Mutating a minibinder against a STAS/SEC14 domain

A tryptophan on a helix, with a methionine and an isoleucine one turn along, is the landmark of this site on a STAS/SEC14 domain-containing protein from Celeribacter baekdonensis. The structures and binding outcomes described here are all computational predictions, not experimental measurements.

The target sequence is: MIRIDTLNDTALAVTLEGNITSDDIKVVETALEPMLQRPAPYGLMVDLTGFSDFTAGALFEDFRYEMSLIRRWNEFHHMSIVTDRNWVGTWVGMIQPLFPKIEIKLFGPDQRAEARAFAASVTSAPVT

The 92-residue binder starts as: GKKISKEKLEKIIYIIKDKGNEFLKKVRKDLKGGSDPEVEAALSDFAATQKELVERLKNNPTEETAEEVIEKFLEAAFLLGRLVLRFQAKNQ

The binder's first helix lies along the target's Thr90, Trp91, Met94, Pro97 and Leu98, while its third runs from the target's Ile70 and Arg71 toward Phe51 and Asp53. Each variant mutates the working design, the best binder up to that point, and is compared with it.

With Lys11Glu/Leu74Glu, the modelled interface deteriorates sharply, and the binder cannot be placed reliably. Lys11 had hydrogen-bonded to the backbone of the target's Pro97, and Leu74 lay among its Ile70, Ile95 and Phe99. A carboxylate in that greasy patch is probably costly, though either mutation could contribute.

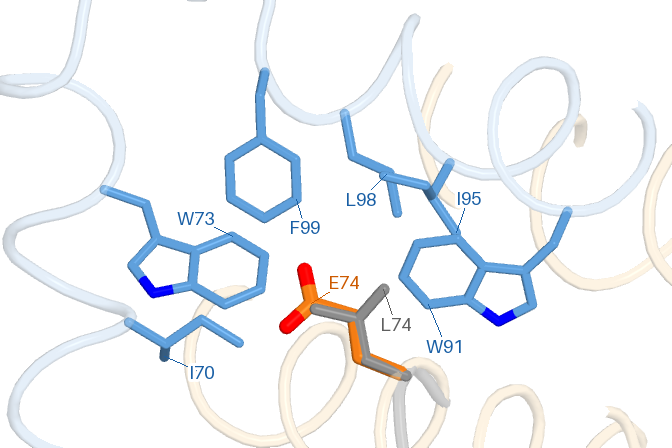
Leu74Glu laid onto the earlier pose near the target's Ile70, Ile95 and Phe99, with the old side chain gray, the new one orange and target residues blue. Only one of the repeated predictions is pictured each time, with dashes for its possible hydrogen bonds; some don't hold up in repeat predictions, and the text doesn't count them.

Ala77Val lowers predicted affinity. Valine keeps alanine's contact with the target's Trp91 and adds Met94, but the binder's Phe78 changes partners and its Arg82 loses a salt bridge to the target's Asp53. The branched side chain may crowd a close approach.

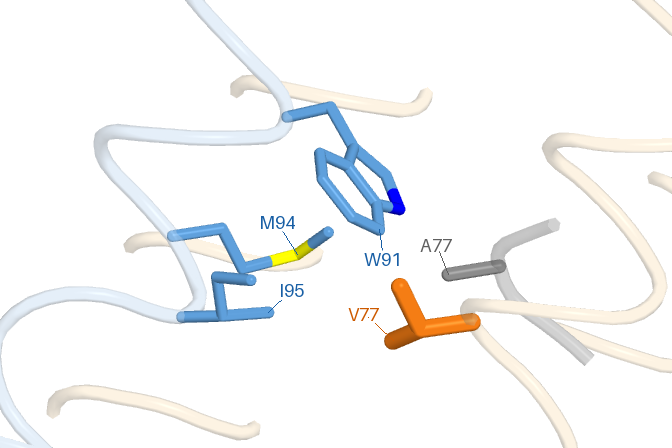
Ala77Val beside the target's Trp91, Met94 and Ile95.

Glu71Tyr/Leu79Asn leaves predicted affinity about level. Tyrosine gives up a salt bridge to the target's Arg71 but spreads across Phe63, Met67 and Ile70 and hydrogen-bonds to Glu66. Asn79 loses a marginal contact with the target's Leu59. Gains and losses may cancel.

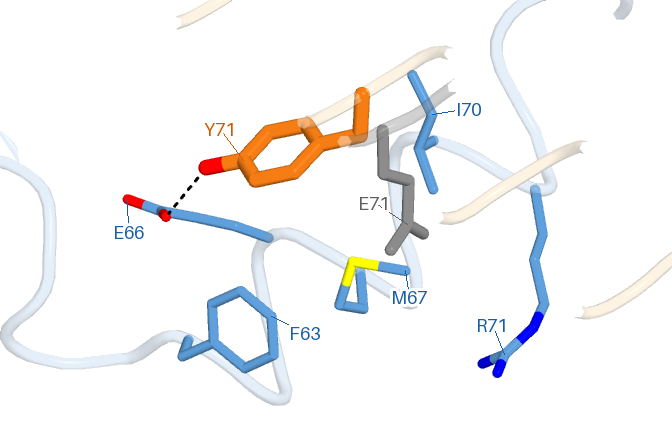
Glu71Tyr with the target's Phe63, Glu66, Met67, Ile70 and Arg71.

Lys19Ile/Phe73Ile is disfavored by the calculation. Both original side chains leaned on the target's Met94, and the shorter isoleucines may cover it poorly, but the model is too uncertain to say.

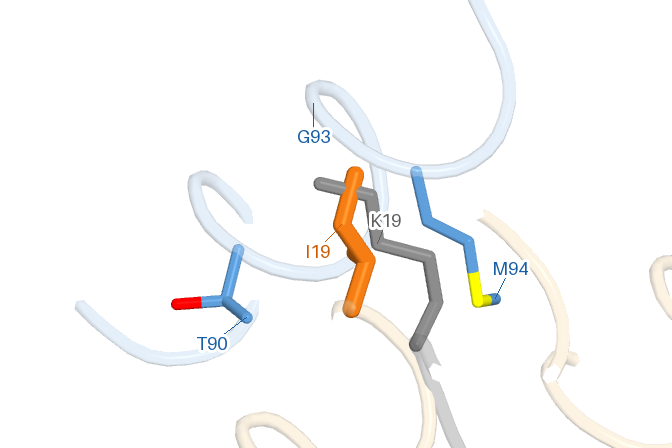
Lys19Ile near the target's Thr90, Gly93 and Met94.

Lys19Glu/Ala77Lys is predicted to diminish binding greatly, and no dependable arrangement emerges. Lys19 had rested on the target's Met94 and Ala77 on its Trp91. A long, charged side chain plausibly fits badly where alanine sat, although the charge reversal at 19 may also matter.

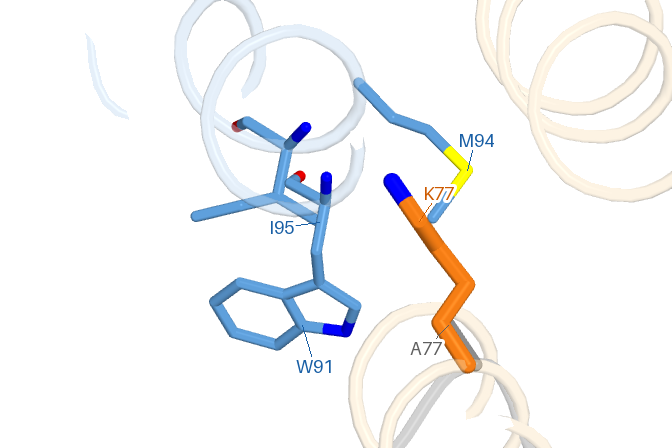
Ala77Lys laid onto the earlier pose beside the target's Trp91, Met94 and Ile95.

Leu83Tyr improves the modelled interface greatly. Leucine had no lasting partner, whereas the longer aromatic side chain reaches the target's Leu59 and Phe60. The binder's Lys26 and Val27 also settle against the target's Trp87. The added nonpolar contact seems to outweigh losing the salt bridge from the binder's Arg82 to Asp53, and this becomes the working design.

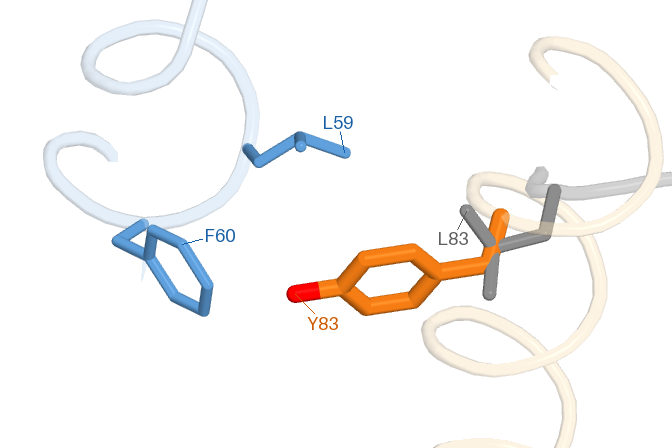
Leu83Tyr with the target's Leu59 and Phe60, the old binder laid onto the new pose.

For Phe73Leu/Gln88Glu, predicted affinity is much lower and the binder's placement is doubtful. Phe73 had covered the target's Met94, Ile95 and Leu98, while Gln88 hydrogen-bonded to its Arg85 and Trp87. Leucine is smaller and glutamate lacks the amide's hydrogen-bond donor, so either could be responsible.

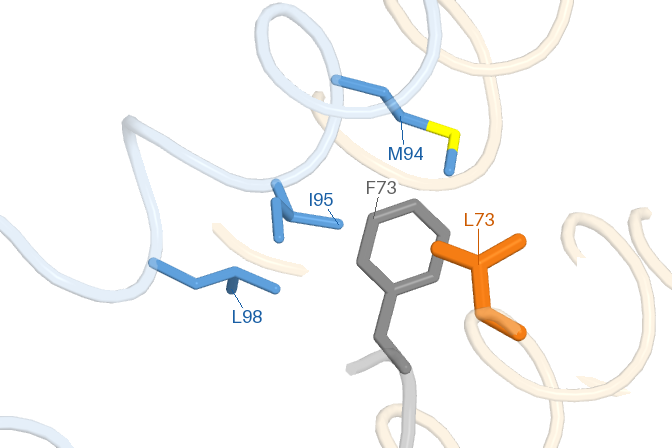
Phe73Leu near the target's Met94, Ile95 and Leu98.

Glu71Phe is strongly disfavored by the calculation. The ring keeps the target's Ile70 and exchanges Arg71 for Met67, but the binder moves, and its Lys26, Val27 and Asp30 all lose their hold on the target's Trp87. That distant loss may explain more than the local exchange does.

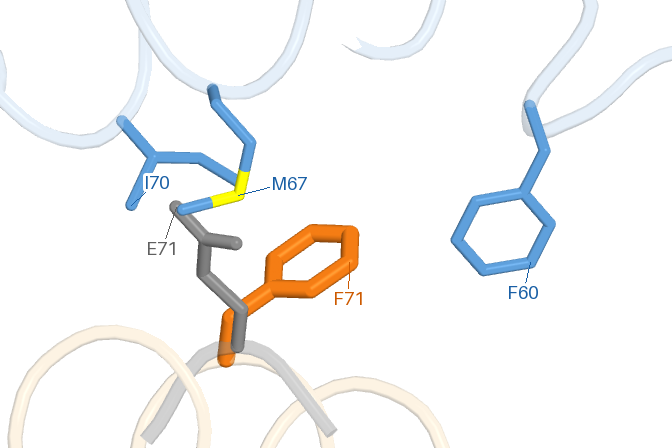
Glu71Phe with the target's Phe60, Met67 and Ile70, the old binder laid onto the new pose.

Ala77Val/Leu85Gly makes the modelled interface deteriorate badly, leaving no trustworthy complex. Valine again replaces the alanine against the target's Trp91. Glycine removes the side chain that met the target's Leu48, Phe51 and Trp87, and may loosen the helix too.

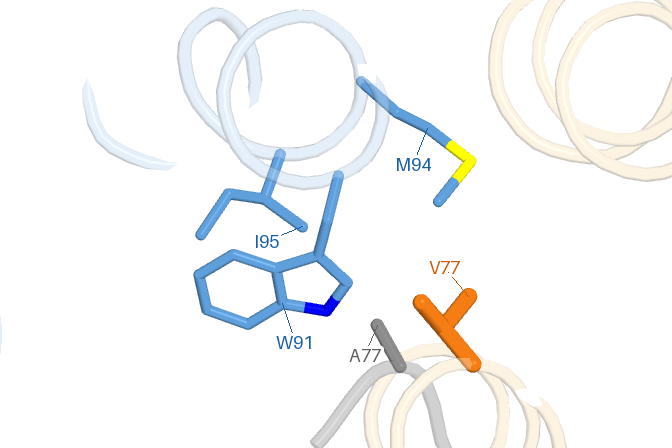
Ala77Val near the target's Trp91, Met94 and Ile95.

Ala77Ser/Arg82Lys is predicted to boost binding. Serine stays small and offers a hydroxyl, hydrogen-bonding to the target's Trp91 as alanine's backbone did. Arg82 had touched the target's Phe54 and paired with Glu66; lysine lies along Leu59 and Phe63 and pairs with both Asp62 and Glu66. Both changes look chemically apt, their shares are unknown, and both are carried forward.

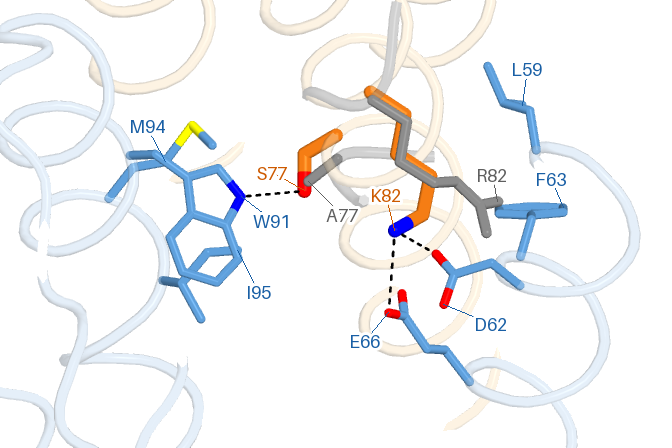
Arg82Lys and Ala77Ser with the target's Leu59, Asp62, Phe63, Glu66 and Trp91.

After Gly20Phe/Phe73Leu, predicted affinity is far lower. The new ring at 20 reaches the target's Met94 and Leu98, but Leu73 loses its predecessor's contacts with those residues and Ile95. A ring supplied from the first helix apparently does not stand in for the original here.

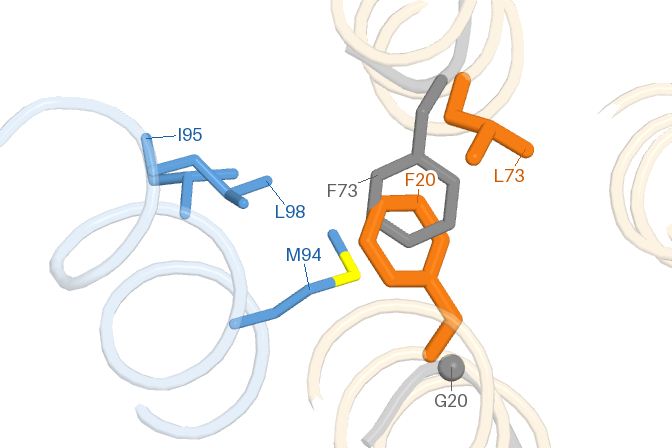
Phe73Leu and Gly20Phe with the target's Met94, Ile95 and Leu98.

The calculation heavily disfavors Ile15Phe/Glu71Val. Phe15 trades the target's Pro97 for Ile95, and Val71 gives up the Arg71 salt bridge for contacts around Phe63 and Met67. The binder repositions, and its Lys19, Phe23 and Lys26 each lose contact with part of the target, which probably contributes.

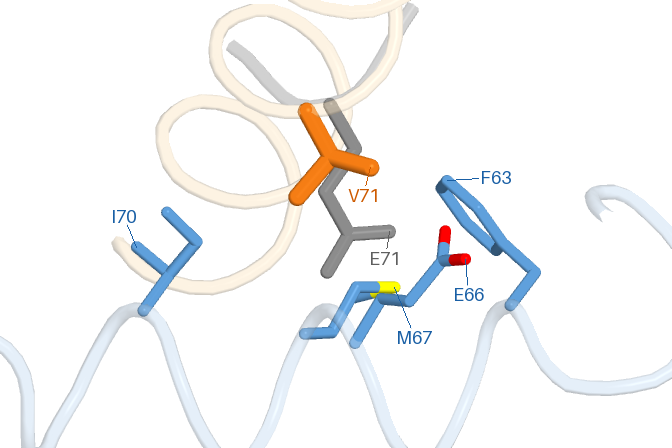
Glu71Val with the target's Phe63, Glu66, Met67 and Ile70, the old binder laid onto the new pose.

With Phe78Leu/Arg86Met, predicted affinity is higher. Leu78 keeps the target's Trp91 while letting go of Met67 and Trp73. Arg86 had touched the target's Phe51 and Asp53; methionine sits among Phe51, Phe54 and Leu59, a cluster that should suit a flexible, uncharged chain. Neither mutation is tested alone, and both join the working design.

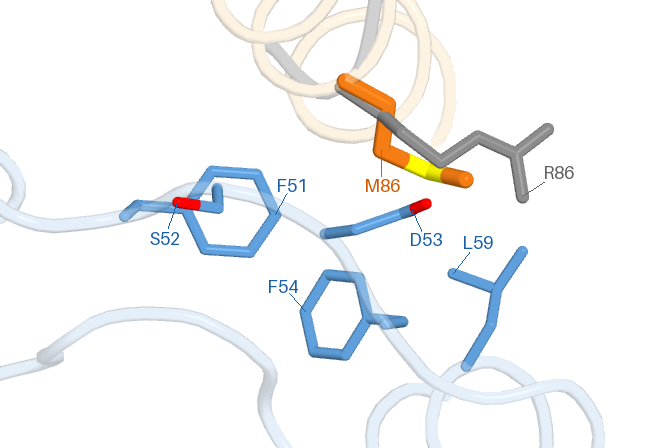
Arg86Met with the target's Phe51, Asp53, Phe54 and Leu59.

Lys11Ser/Glu71Phe barely alters the modelled interface's standing. Serine loses only a glancing contact with the target's Pro97. Phe71 forfeits the salt bridge but stays against the target's Ile70 and Arg71 and adds Phe99. This time the contacts with the target's Trp87 survive, so the ring's effect seems to depend on the surrounding design.

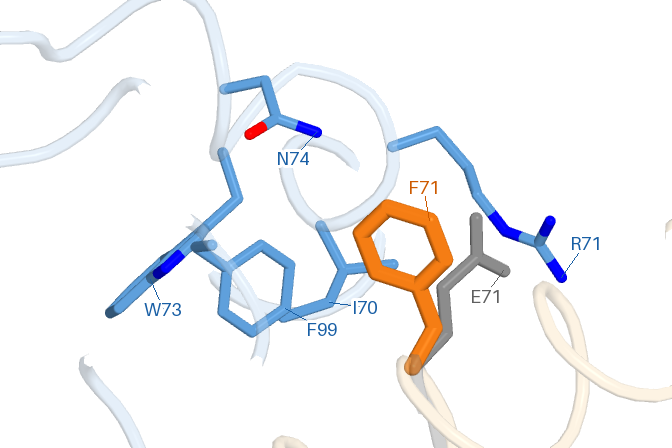
Glu71Phe with the target's Ile70, Arg71 and Phe99.

Lys26Gln/Glu75Gln is neutral in the calculation. Gln26 meets the target's Asn86, Trp87 and Thr90 just as lysine did, and Gln75 keeps Ile70 while losing Met67. Neither charge appears essential.

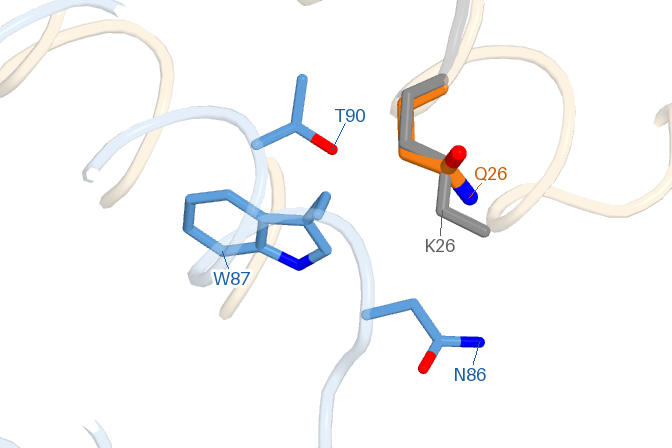
Lys26Gln with the target's Asn86, Trp87 and Thr90.

Predicted affinity holds steady with Glu22Gln/Lys26Arg. Position 22 still only grazes the target's Thr90, and arginine keeps lysine's partners, suggesting that various long polar side chains can serve at 26.

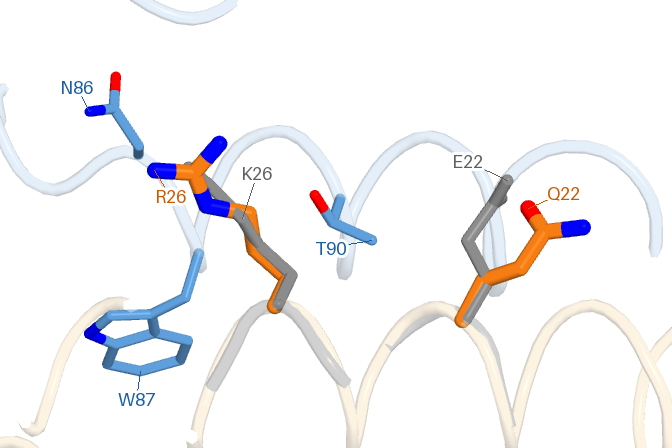
Lys26Arg and Glu22Gln with the target's Asn86, Trp87 and Thr90.

Val27Phe/Glu71Tyr is predicted to diminish binding. Tyr71 replaces the salt bridge with a hydrogen bond to the target's Asn74 and contact with Phe99. Phe27 still touches the target's Trp87, but the binder's Asp30 loses its contact and backbone hydrogen bond there, perhaps because the larger ring pushes it away.

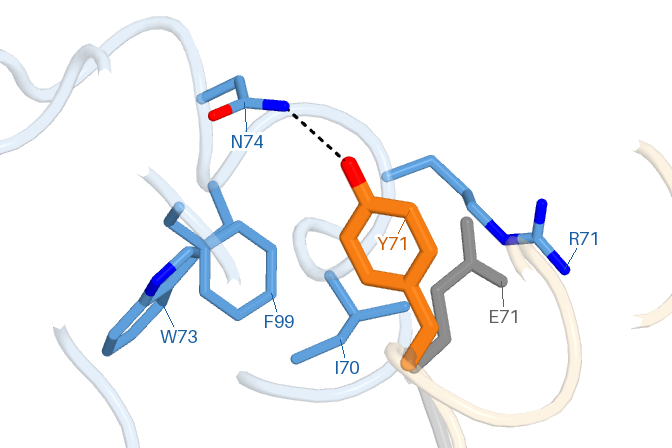
Glu71Tyr with the target's Ile70, Arg71, Asn74 and Phe99.

Lys11Arg/Val27Ile makes no appreciable difference to predicted binding. Arg11 drops lysine's faint contact with the target's Pro97, and isoleucine meets Trp87 as valine did, so a modest enlargement seems tolerable.

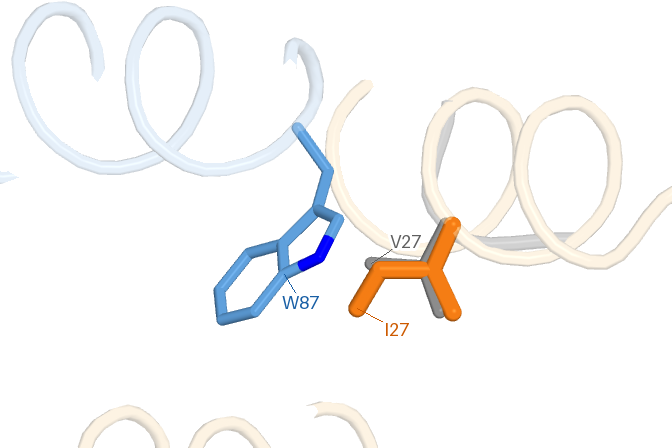
Val27Ile against the target's Trp87.

For Lys19Tyr/Phe73Leu, predicted affinity is essentially unchanged. Leu73 keeps the target's Met94 but loses Ile95 and Leu98, while Tyr19 extends from Met94 to Gly93 and Pro97. The tyrosine may compensate; in any case, leucine at 73 can be accommodated.

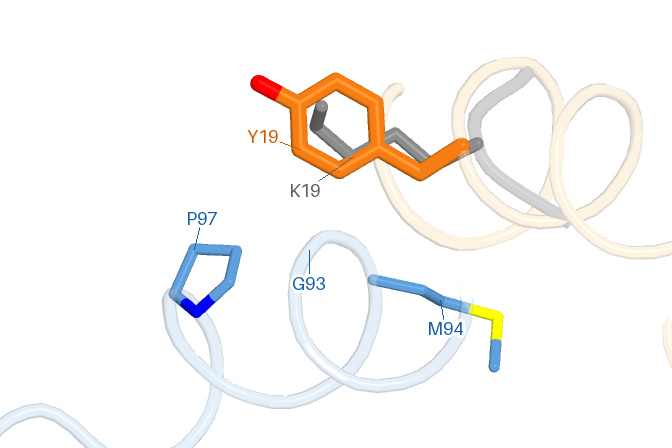
Lys19Tyr with the target's Gly93, Met94 and Pro97.

The best design overall carries Ala77Ser/Phe78Leu/Arg82Lys/Leu83Tyr/Arg86Met, all on the third helix. The calculation favors it by a wide margin over the start and models its interface with confidence.

Its sequence is: GKKISKEKLEKIIYIIKDKGNEFLKKVRKDLKGGSDPEVEAALSDFAATQKELVERLKNNPTEETAEEVIEKFLEASLLLGKYVLMFQAKNQ

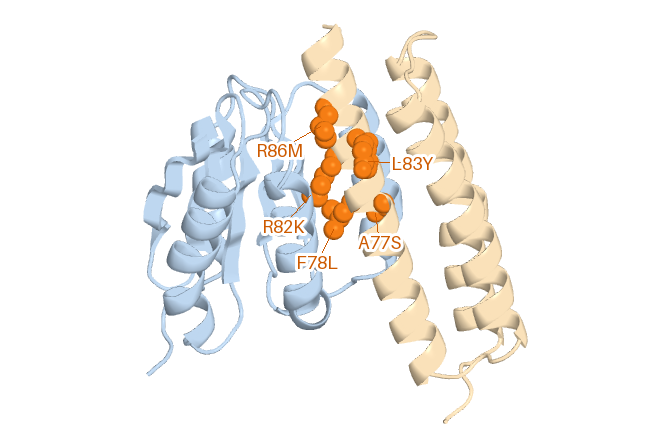
The final complex, with the target pale blue, the binder pale orange and side chains that differ from the start as orange spheres.

The predictions favor broad nonpolar coverage of this target. Binder Ile15, Phe23, Phe73 and Leu74 cover the surface from the target's Trp91 to Phe99, while Tyr83, Leu85 and Met86 serve the cluster around its Phe51, Phe54 and Leu59. The aromatic at 83 is the only gain traced to a single mutation. The favored design also has a small serine at 77 and leucine at 78 against the target's Trp91, lysine at 82 toward its Asp62 and Glu66, and a modest aliphatic at 27 that leaves Asp30 beside its Trp87.

Binder positions 11, 22, 26 and 75 accept the polar replacements tried late in the run, and replacing Glu71 never brings a predicted gain. The calculations argue against valine at 77 and against changes that pull the first helix off the target's Trp87. Less certainly, since these come only in pairs, they discourage charge at 74 or 77, glycine at 85 and bulky rings at 15, 20 or 27.